Student: An aspartate sits in a target loop, next to a helix rich in glutamates. That acidic patch belongs to an AsnC/Lrp transcription regulator ligand binding domain-containing protein from Nitrososphaerota, and my binder is an antibody Fv.

Target: MPTAYVMIACDYGQEEQVLEELKAIDRVIEARGTEGHYDIVAEIESKTIDEINTTVSEKIRRIDGVRSTLILLAQC

Starting Fv: VH: EVQLLESGGGLVQPGGSLRLSCAASGFYISGLSMSWVRQAPGKGLEWVSAIRGKEGSIYYADSVKGRFTISRDNSKNTLYLQMNSLRAEDTAVYYCAKVMSLSGAFLFWGQGTLVTVSS VL: DIQMTQSPSSLSASVGDRVTITCRASQSIGSYLNWYQQKPGKAPKLLIYAAKHAKSGVPSRFSGSGSGTDFTLTISSLQPEDFATYYCQQGYSNLLTFGQGTKVEIK

Computed backbone of the complex, before any changes:
């Protein structure tokens, strides 16, 4: 099954609530705070790469306080 | 560090008007989902109004539609509830809350401000 | 509007008891059901969101379950500080609604 790591940059003061929202997304396996340019990394696993892209565009990016995302597809 | 602080509550006569304010700190309210929730003395929680998403779509409970107006001033980082044509049944503590965009849960709550509508 | 019905309206229980509160929606709401605790004179606080996910810092004795129309909040071992009123709330509709509340009293 395809796996991706999604790097997430948050608006000021939104990191905690974005982490909480990510935990409720079915395809999100794990989400952790990070330091640096991005604030959160989320691990996503789905049946297809299209489903991963849809999860990011229709759920993760719709979370209030998400400023940007970068999808890193995992190698097997 | 996230705080919501309501103000503007008080005693008002039926038919009167009042504007509630909710000052946010520790985050910017611009583009976020925010809501008002009220609780009459000794009663349960009642959702009043929300402004949702980056598009700022606005929703009202039927009990207040046409009388209350939710708005925000991003430059002051403040959410408002304009309450007109007040009735005795509007007497409640009014809470401001941050709404989680996917689950619709109320994540952060203010302390509330009391509105009393009485002759 | 989606109506939320809680059961029971109130209960009394002893410290250490397992307490179960149910919430029924008038139509399917998927997993978009949230639970709150409110102590007298305080604002409510979020316990469980999206049916089963505990908010950070919530004690592990609180758990949620269910999907569709029937949902349950469970307190596995009731503590004295759990005296409070508990509310369910649906987040499925843009017209949000709460259950009427369940008052939990400690004997």
């Amino acid at each position: 099954m395809p796996t991706a790591y999604v790097m997430i940059a948050c608006d000021y003061g939104q990191e905690e609530q974005v982490l909480e929202e990510l935990k409720a997304i079915d395809r999100v396996i794990e989400a952790r705070g990070t330091e640096g340019h991005y604030d959160i990394v989320a691990e996503i696993e789905s049946k297809t790469i299209d489903e991963i892209n849809t999860t990011v565009s229709e759920k993760i990016r719709r979370i209030d306080g998400v400023r940007s995302t970068l999808i890193l597809l995992a190698q097997c | 560090e996230v705080q919501l602080l309501e103000s503007g509550g008080g005693l008002v006569q039926p038919g009167g008007s009042l504007r509630l304010s909710c000052a946010a700190s520790g985050f910017y309210i611009s583009g976020l989902s925010m809501s008002w929730v009220r609780q009459a003395p000794g009663k349960g929680l009642e959702w009043v109004s929300a402004i949702r998403g980056k598009e700022g779509s606005i929703y009202y409970a039927d009990s207040v539609k046409g009388r209350f107006t939710i708005s925000r001033d991003n430059s002051k980082n403040t959410l408002y509830l304009q309450m007109n044509s007040l009735r005795a049944e509007d007497t409640a503590v009014y809470y401001c809350a941050k709404v989680m965009s996917l689950s619709g849960a109320f994540l952060f709550w203010g302390q509330g401000t009391l509105v009393t509508v009485s002759s | 509007d989606i109506q939320m019905t809680q059961s029971p309206s109130s209960l009394s229980a002893s410290v250490g008891d397992r307490v179960t509160i149910t919430c029924r929606a008038s139509q399917s709401i998927g997993s978009y059901l949230n639970w709150y605790q409110q102590k007298p004179g305080k604002a409510p606080k979020l316990l469980i969101y999206a049916a089963k996910h505990a908010k950070s810092g919530v004690p592990s004795r609180f758990s949620g379950s269910g999907s569709g129309t029937d949902f349950t909040l469970t307190i596995s071992s009731l503590q004295p500080e759990d005296f409070a009123t508990y509310y369910c709330q649906q987040g499925y509709s843009n017209l949000l609604t709460f259950g009427q509340g369940t008052k939990v009293e400690i004997k």

Tutor: Every structure and binding effect here is computed, and none is measured. HC and LC mark the binder's heavy and light chains, each numbered sequentially. The aspartate is target D64, and the helix carries target E16, Q17, E20 and E21. We compare each variant with the parent sequence, the best design so far.

Student: HC L107, in CDR-H3, rests against target Q17. Does L107Y reduce the binder's hold?

Tutor: No, the predicted hold becomes firmer, and Y107 joins the parent sequence. It keeps Q17 and also lies against and hydrogen-bonds to target E20, while LC Y49 and S56 lose their bonds to that side chain. A residue able to hydrogen-bond may suit this polar helix better than leucine.

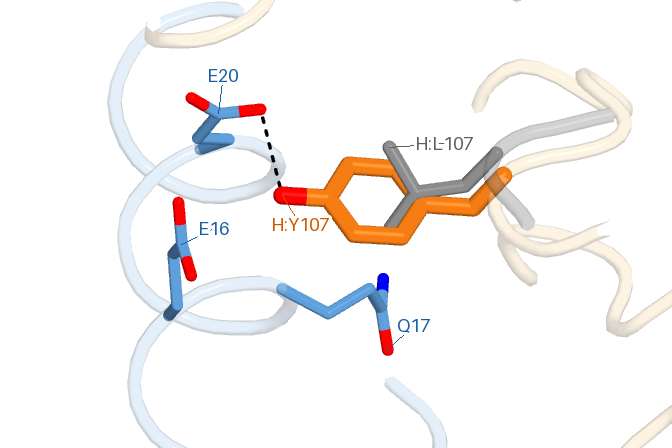
HC L107Y beside target E16, Q17 and E20, with the old side chain gray, the new one orange and the target blue. These views use one predicted model apiece and draw its polar contacts as dashes; the description keeps to bonds found in a majority of the models.

Student: HC S101, in CDR-H3, hydrogen-bonds to target E21 and the D64 backbone, and touches I63 and D64. S101N: good idea or bad?

Tutor: Neither; predicted binding holds steady. Asparagine keeps the backbone bond to E21 and trades the others for one to the target R62 backbone, apparently an even exchange.

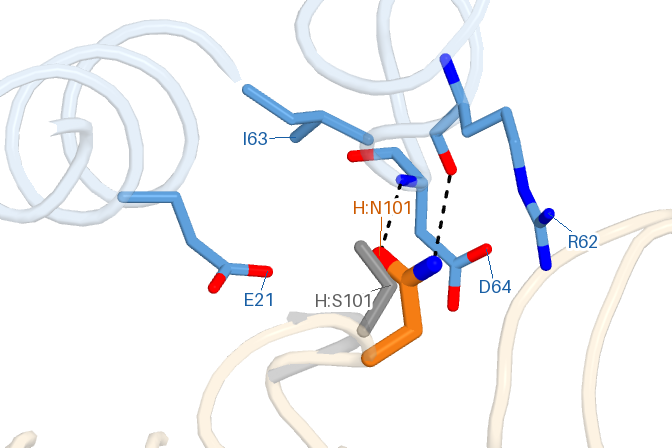
HC S101N with target E21, R62, I63 and D64.

Student: HC G31, in CDR-H1, only grazes target D64. Should I expect G31S to boost binding?

Tutor: No, expect no change. Serine also just brushes D64, so its hydroxyl seems to add little.

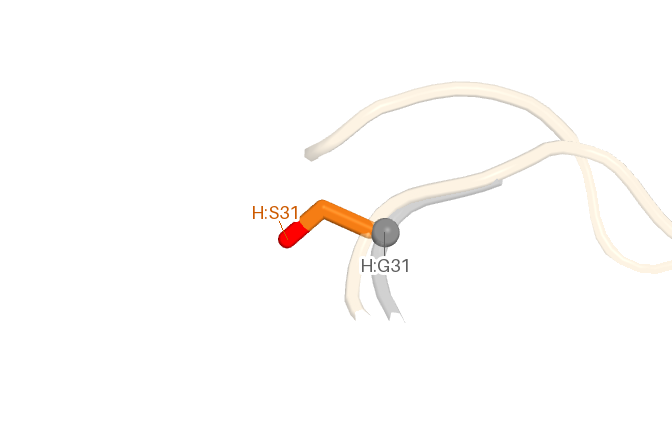
HC G31S, with no target residue near enough to draw.

Student: Next door, HC L32 lies against target Q14 and D64. Does L32D weaken the hold?

Tutor: Yes, the predicted hold is greatly reduced. No reliable pose emerges, so the new contacts are unknown. A carboxylate placed beside D64 would probably be repelled.

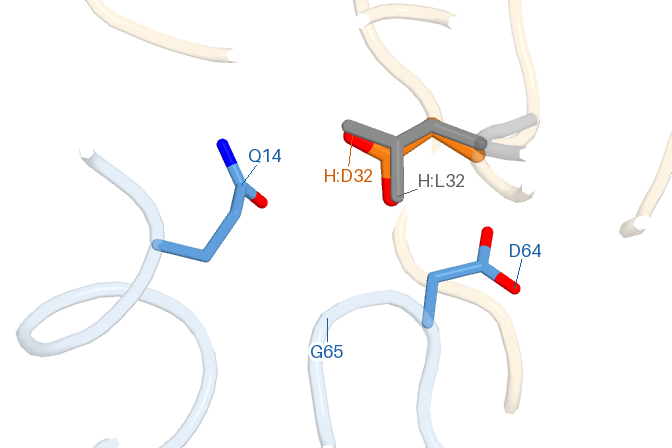
HC L32D laid onto the parent's pose, with target Q14, D64 and G65.

Student: And replacing that leucine through HC L32Y, good idea or bad?

Tutor: Neither, as modelled binding stays level. Tyrosine keeps Q14 and D64, touches target G65 and hydrogen-bonds to D11. However, HC F27 and Y28 lose target G13 and Y12, which may offset the gains.

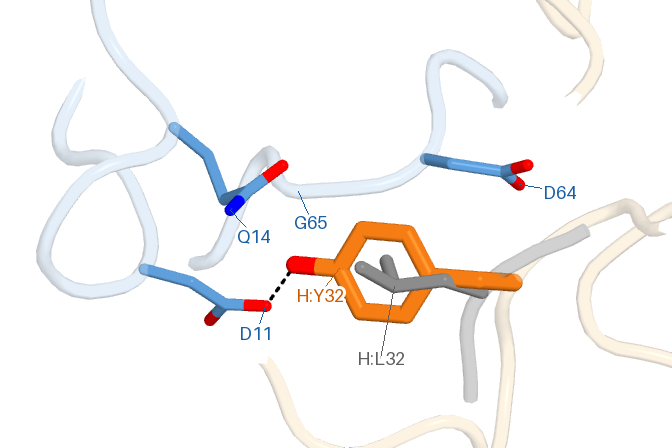
HC L32Y with target D11, Q14, D64 and G65.

Student: LC K55, in CDR-L2, scarcely reaches target E20. Should I expect a boost from K55H?

Tutor: Yes, a boost is predicted, and H55 enters the parent sequence. Histidine hydrogen-bonds to E20 as HC Y107 gives up that bond, and HC K98 gains one to target Q14. The gain may reflect this wider rearrangement as much as the histidine's own bond.

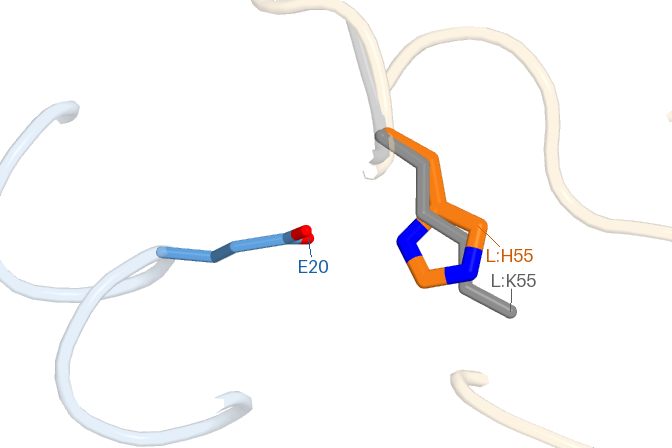
LC K55H with target E20.

Student: HC L32 touches target Q14 and D64, HC M100 lies along Q17, E20 and E21, and the HC S103 backbone bonds to E21. Does L32N/M100Q/S103H reduce the hold?

Tutor: Yes, the computed hold is weaker. N32 hydrogen-bonds to Q14 and H103 adds contacts with E21 and target A24, but Q100 retains only E21. Losing methionine's broad cover of the helix could be the cost, though no edit is isolated.

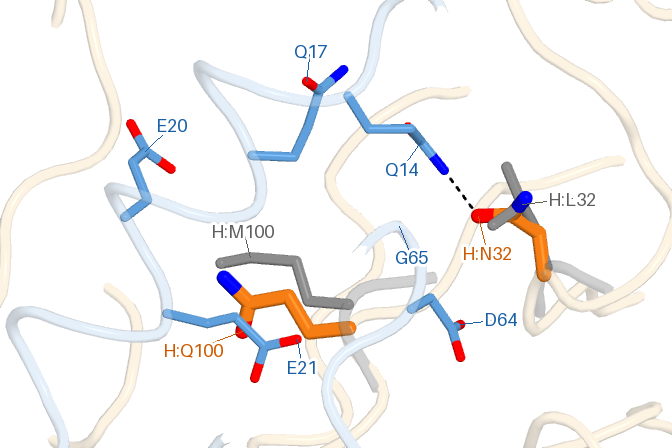
HC L32N/M100Q with target Q14, Q17, E20, E21, D64 and G65.

Student: HC R52, in CDR-H2, has no lasting target contact. Is R52D a good idea or a bad one?

Tutor: Neither; predicted affinity is about the same. The aspartate brings a like charge toward target D64, but this position is presumably too peripheral for that to matter.

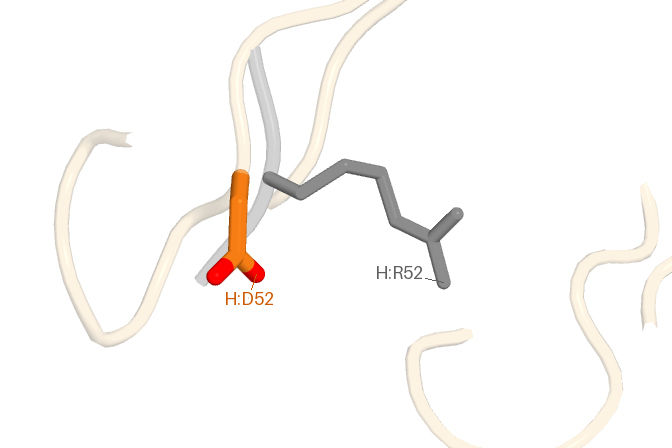
HC R52D, with no target residue within drawing range.

Student: HC Y107 now rests on target Q17. Should Y107W boost binding?

Tutor: No, expect much the same binding. Tryptophan spreads onto target E16 and hydrogen-bonds to E20, yet the extra contact brings no evident benefit.

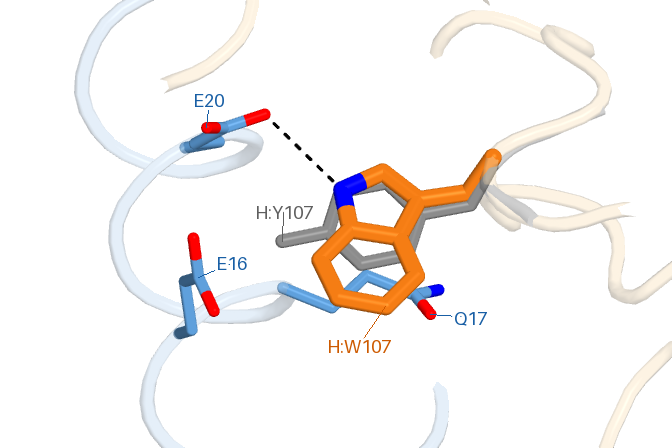
HC Y107W with target E16, Q17 and E20.

Student: HC L32 still touches target Q14 and D64. LC S56 bonds to target E16 and, by its backbone, E20, while LC L96 in CDR-L3 has no stable contact. Does HC L32T with LC S56R/L96W loosen the hold?

Tutor: No, the modelled hold tightens, and the parent sequence takes all three edits. T32 hydrogen-bonds to Q14, R56 forms a salt bridge with E16, and the HC V99 backbone gains a bond to target Q17. W96 makes no consistent contact. These polar pairings plausibly suit the surface, but the credit belongs to the set.

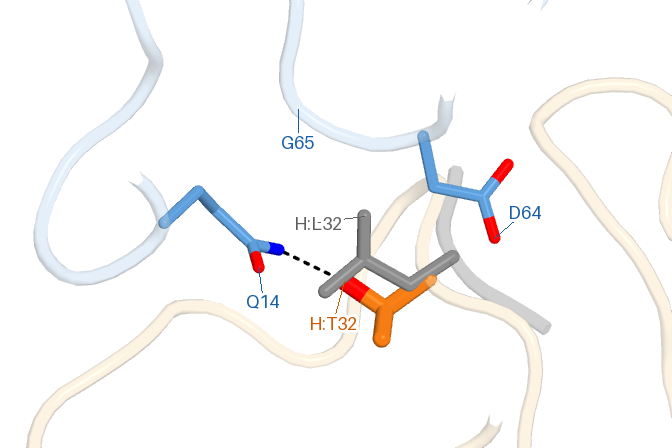
HC L32T with target Q14, D64 and G65.

Student: HC Y107 still leans on target Q17. Y107S: good idea or bad?

Tutor: Neither, with predicted binding unchanged. Serine hydrogen-bonds to Q17, and LC R56 settles against target E16. A large ring seems dispensable in this parent.

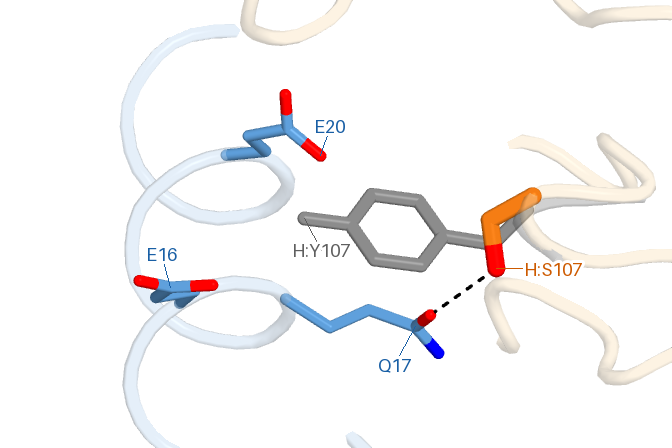
HC Y107S with target E16, Q17 and E20.

Student: Besides HC Y107 on target Q17, we have LC R56 bridging to E16 and LC S31, in CDR-L1, without a regular partner. Should I expect HC Y107F with LC S31T/R56S to boost binding?

Tutor: No, expect no change. F107 covers target E16, Q17 and E20, T31 finds no partner, and S56 keeps just the backbone bond to E20. Either the salt bridge matters little or the new packing compensates.

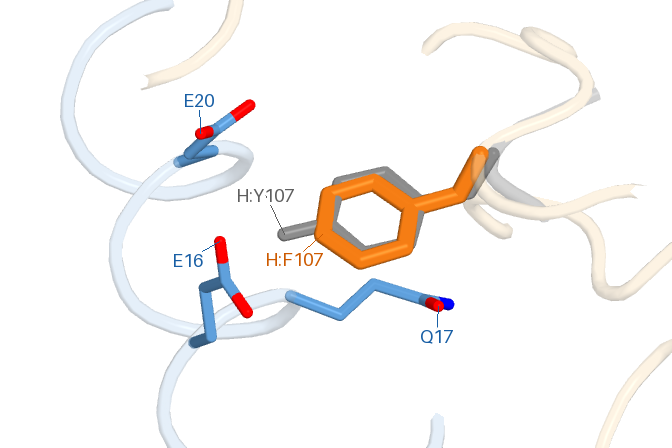
HC Y107F with target E16, Q17 and E20.

Student: HC G26, in CDR-H1, skims target Y12 and G13. Does G26F reduce the hold?

Tutor: No, the predicted hold is unaffected. Phenylalanine skims the same residues, apparently finding nowhere to nestle.

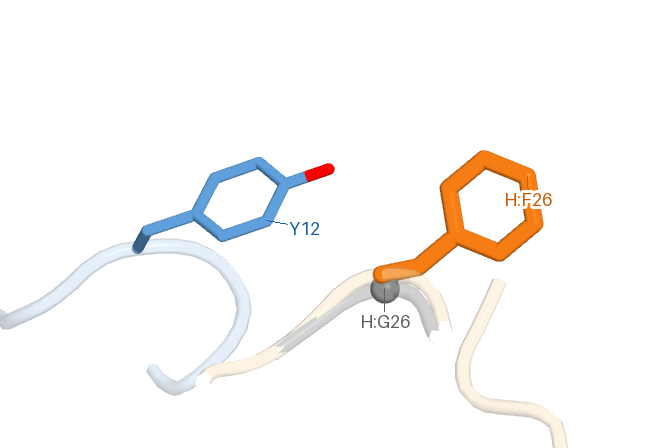
HC G26F with target Y12.

Student: HC S33, in CDR-H1, hydrogen-bonds to target D64 through both backbone and side chain. Is S33N a good idea or a bad one?

Tutor: A bad one by the prediction, since binding drops. Asparagine keeps only the backbone bond. HC K98 and S101 gain interactions with D64, but HC T32, V99 and S101 lose bonds to target Q14, Q17 and E21, respectively. The short hydroxyl probably fits D64 without disturbing its neighbours.

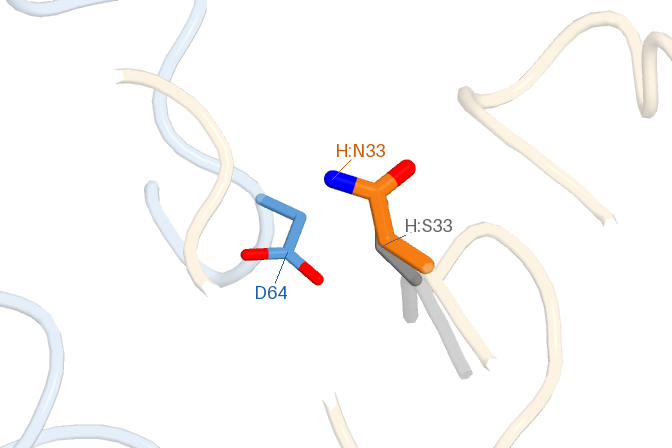
HC S33N with target D64.

Student: LC H55 hydrogen-bonds to target E20. Should I expect a boost from the reversal, H55K?

Tutor: No, computed binding stays about level. Lysine hardly reaches E20, while HC Y107 gains packing and a hydrogen bond with target E16. That may compensate, so histidine's earlier advantage seems to depend on its surroundings.

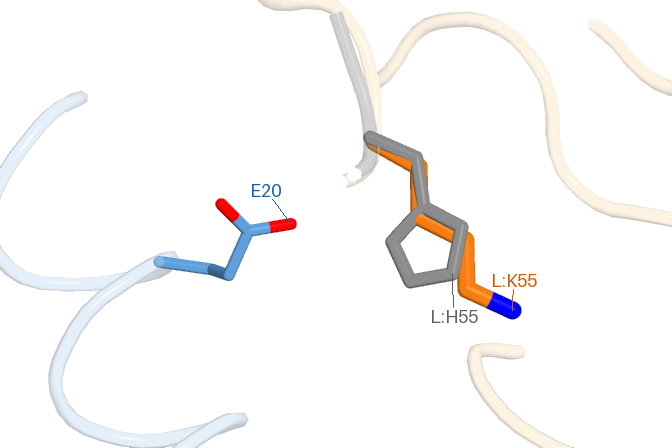
LC H55K with target E20.

Student: HC Y28, in CDR-H1, lies against target Y12. Does Y28W weaken the hold?

Tutor: No, the modelled hold is much the same. Tryptophan also meets Y12, so either aromatic ring appears to serve.

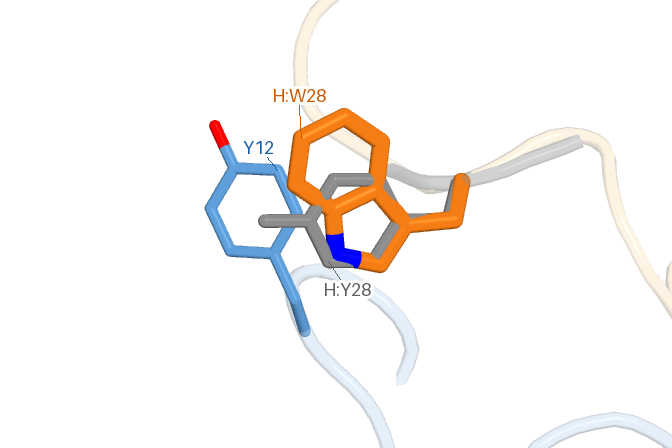
HC Y28W with target Y12.

Student: HC S103, in CDR-H3, bonds to target E21 through its backbone. S103G: good idea or bad?

Tutor: Bad, in that predicted affinity falls. Glycine makes only glancing contact with E21. HC K98 and V99 also lose their bonds to target Q17, and HC T32 its bond to Q14. Glycine's flexibility may unsettle the loop, so even a backbone contact can depend on the side chain.

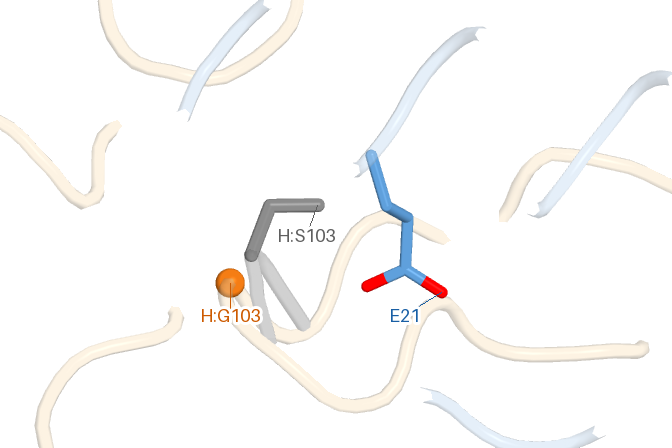
HC S103G with target E21.

Student: LC H55 still has its bond to target E20. Should I expect H55V to boost binding?

Tutor: No, expect a decline. Valine hardly meets E20, and HC S103 loses its backbone bond to target E21. Lysine was tolerated without the E20 bond, so the trouble may be a branched, nonpolar side chain near acidic residues.

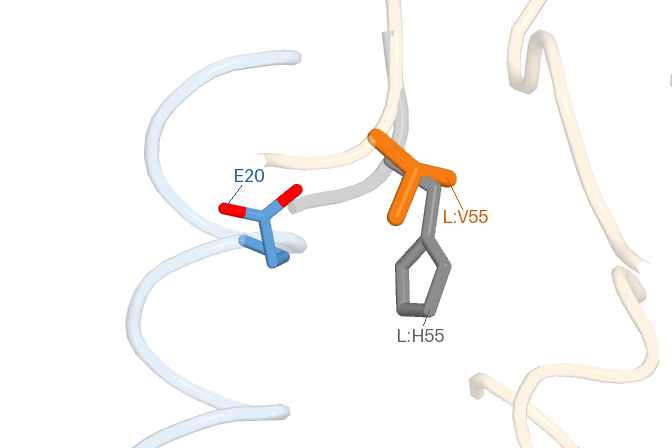
LC H55V with target E20.

Student: Which design comes out best overall?

Tutor: The one carrying HC L32T/L107Y and LC K55H/S56R/L96W. It is predicted to bind far better than the starting Fv, with a confidently modelled interface.

Final Fv: VH: EVQLLESGGGLVQPGGSLRLSCAASGFYISGTSMSWVRQAPGKGLEWVSAIRGKEGSIYYADSVKGRFTISRDNSKNTLYLQMNSLRAEDTAVYYCAKVMSLSGAFYFWGQGTLVTVSS VL: DIQMTQSPSSLSASVGDRVTITCRASQSIGSYLNWYQQKPGKAPKLLIYAAKHAHRGVPSRFSGSGSGTDFTLTISSLQPEDFATYYCQQGYSNLWTFGQGTKVEIK

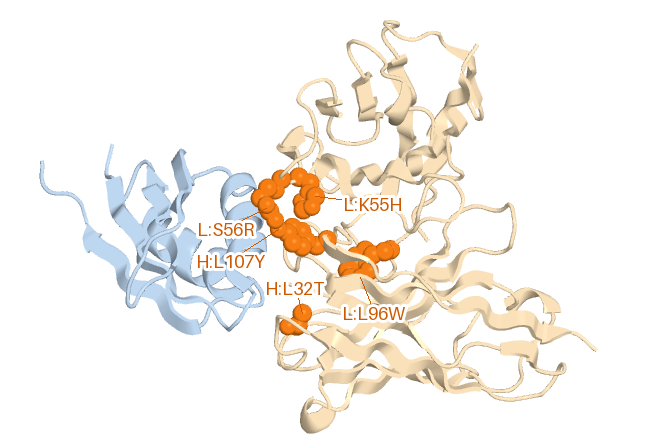
The whole final complex, with the target pale blue, the binder pale orange and side chains that differ from the start as orange spheres.

Student: So what does this target want from a binder?

Tutor: The predictions favor hydrogen-bond donors for its acidic patch, supported by packing. At target D64, they favor serine at HC 33 and an uncharged residue at HC 32. Along the helix, HC K98 bonds to target Q14 and Q17, and the backbones of HC S101, L102 and S103 grip E21. HC M100 covers the helix face and L102 meets target I25 and I63, though neither was changed alone.

Near target E20, LC 55 does best with histidine or, in the final setting, lysine. LC R56 pairs with target E16 but may be replaceable. HC 107 accepts aromatics or serine, and HC 28 takes either tyrosine or tryptophan against target Y12.

Above all, the predictions argue against aspartate at HC 32. They also disfavor asparagine at HC 33, glycine at HC 103, valine at LC 55 and the HC L32N/M100Q/S103H combination. Added bulk at the edges, as at HC 26 and 31, brings no predicted gain.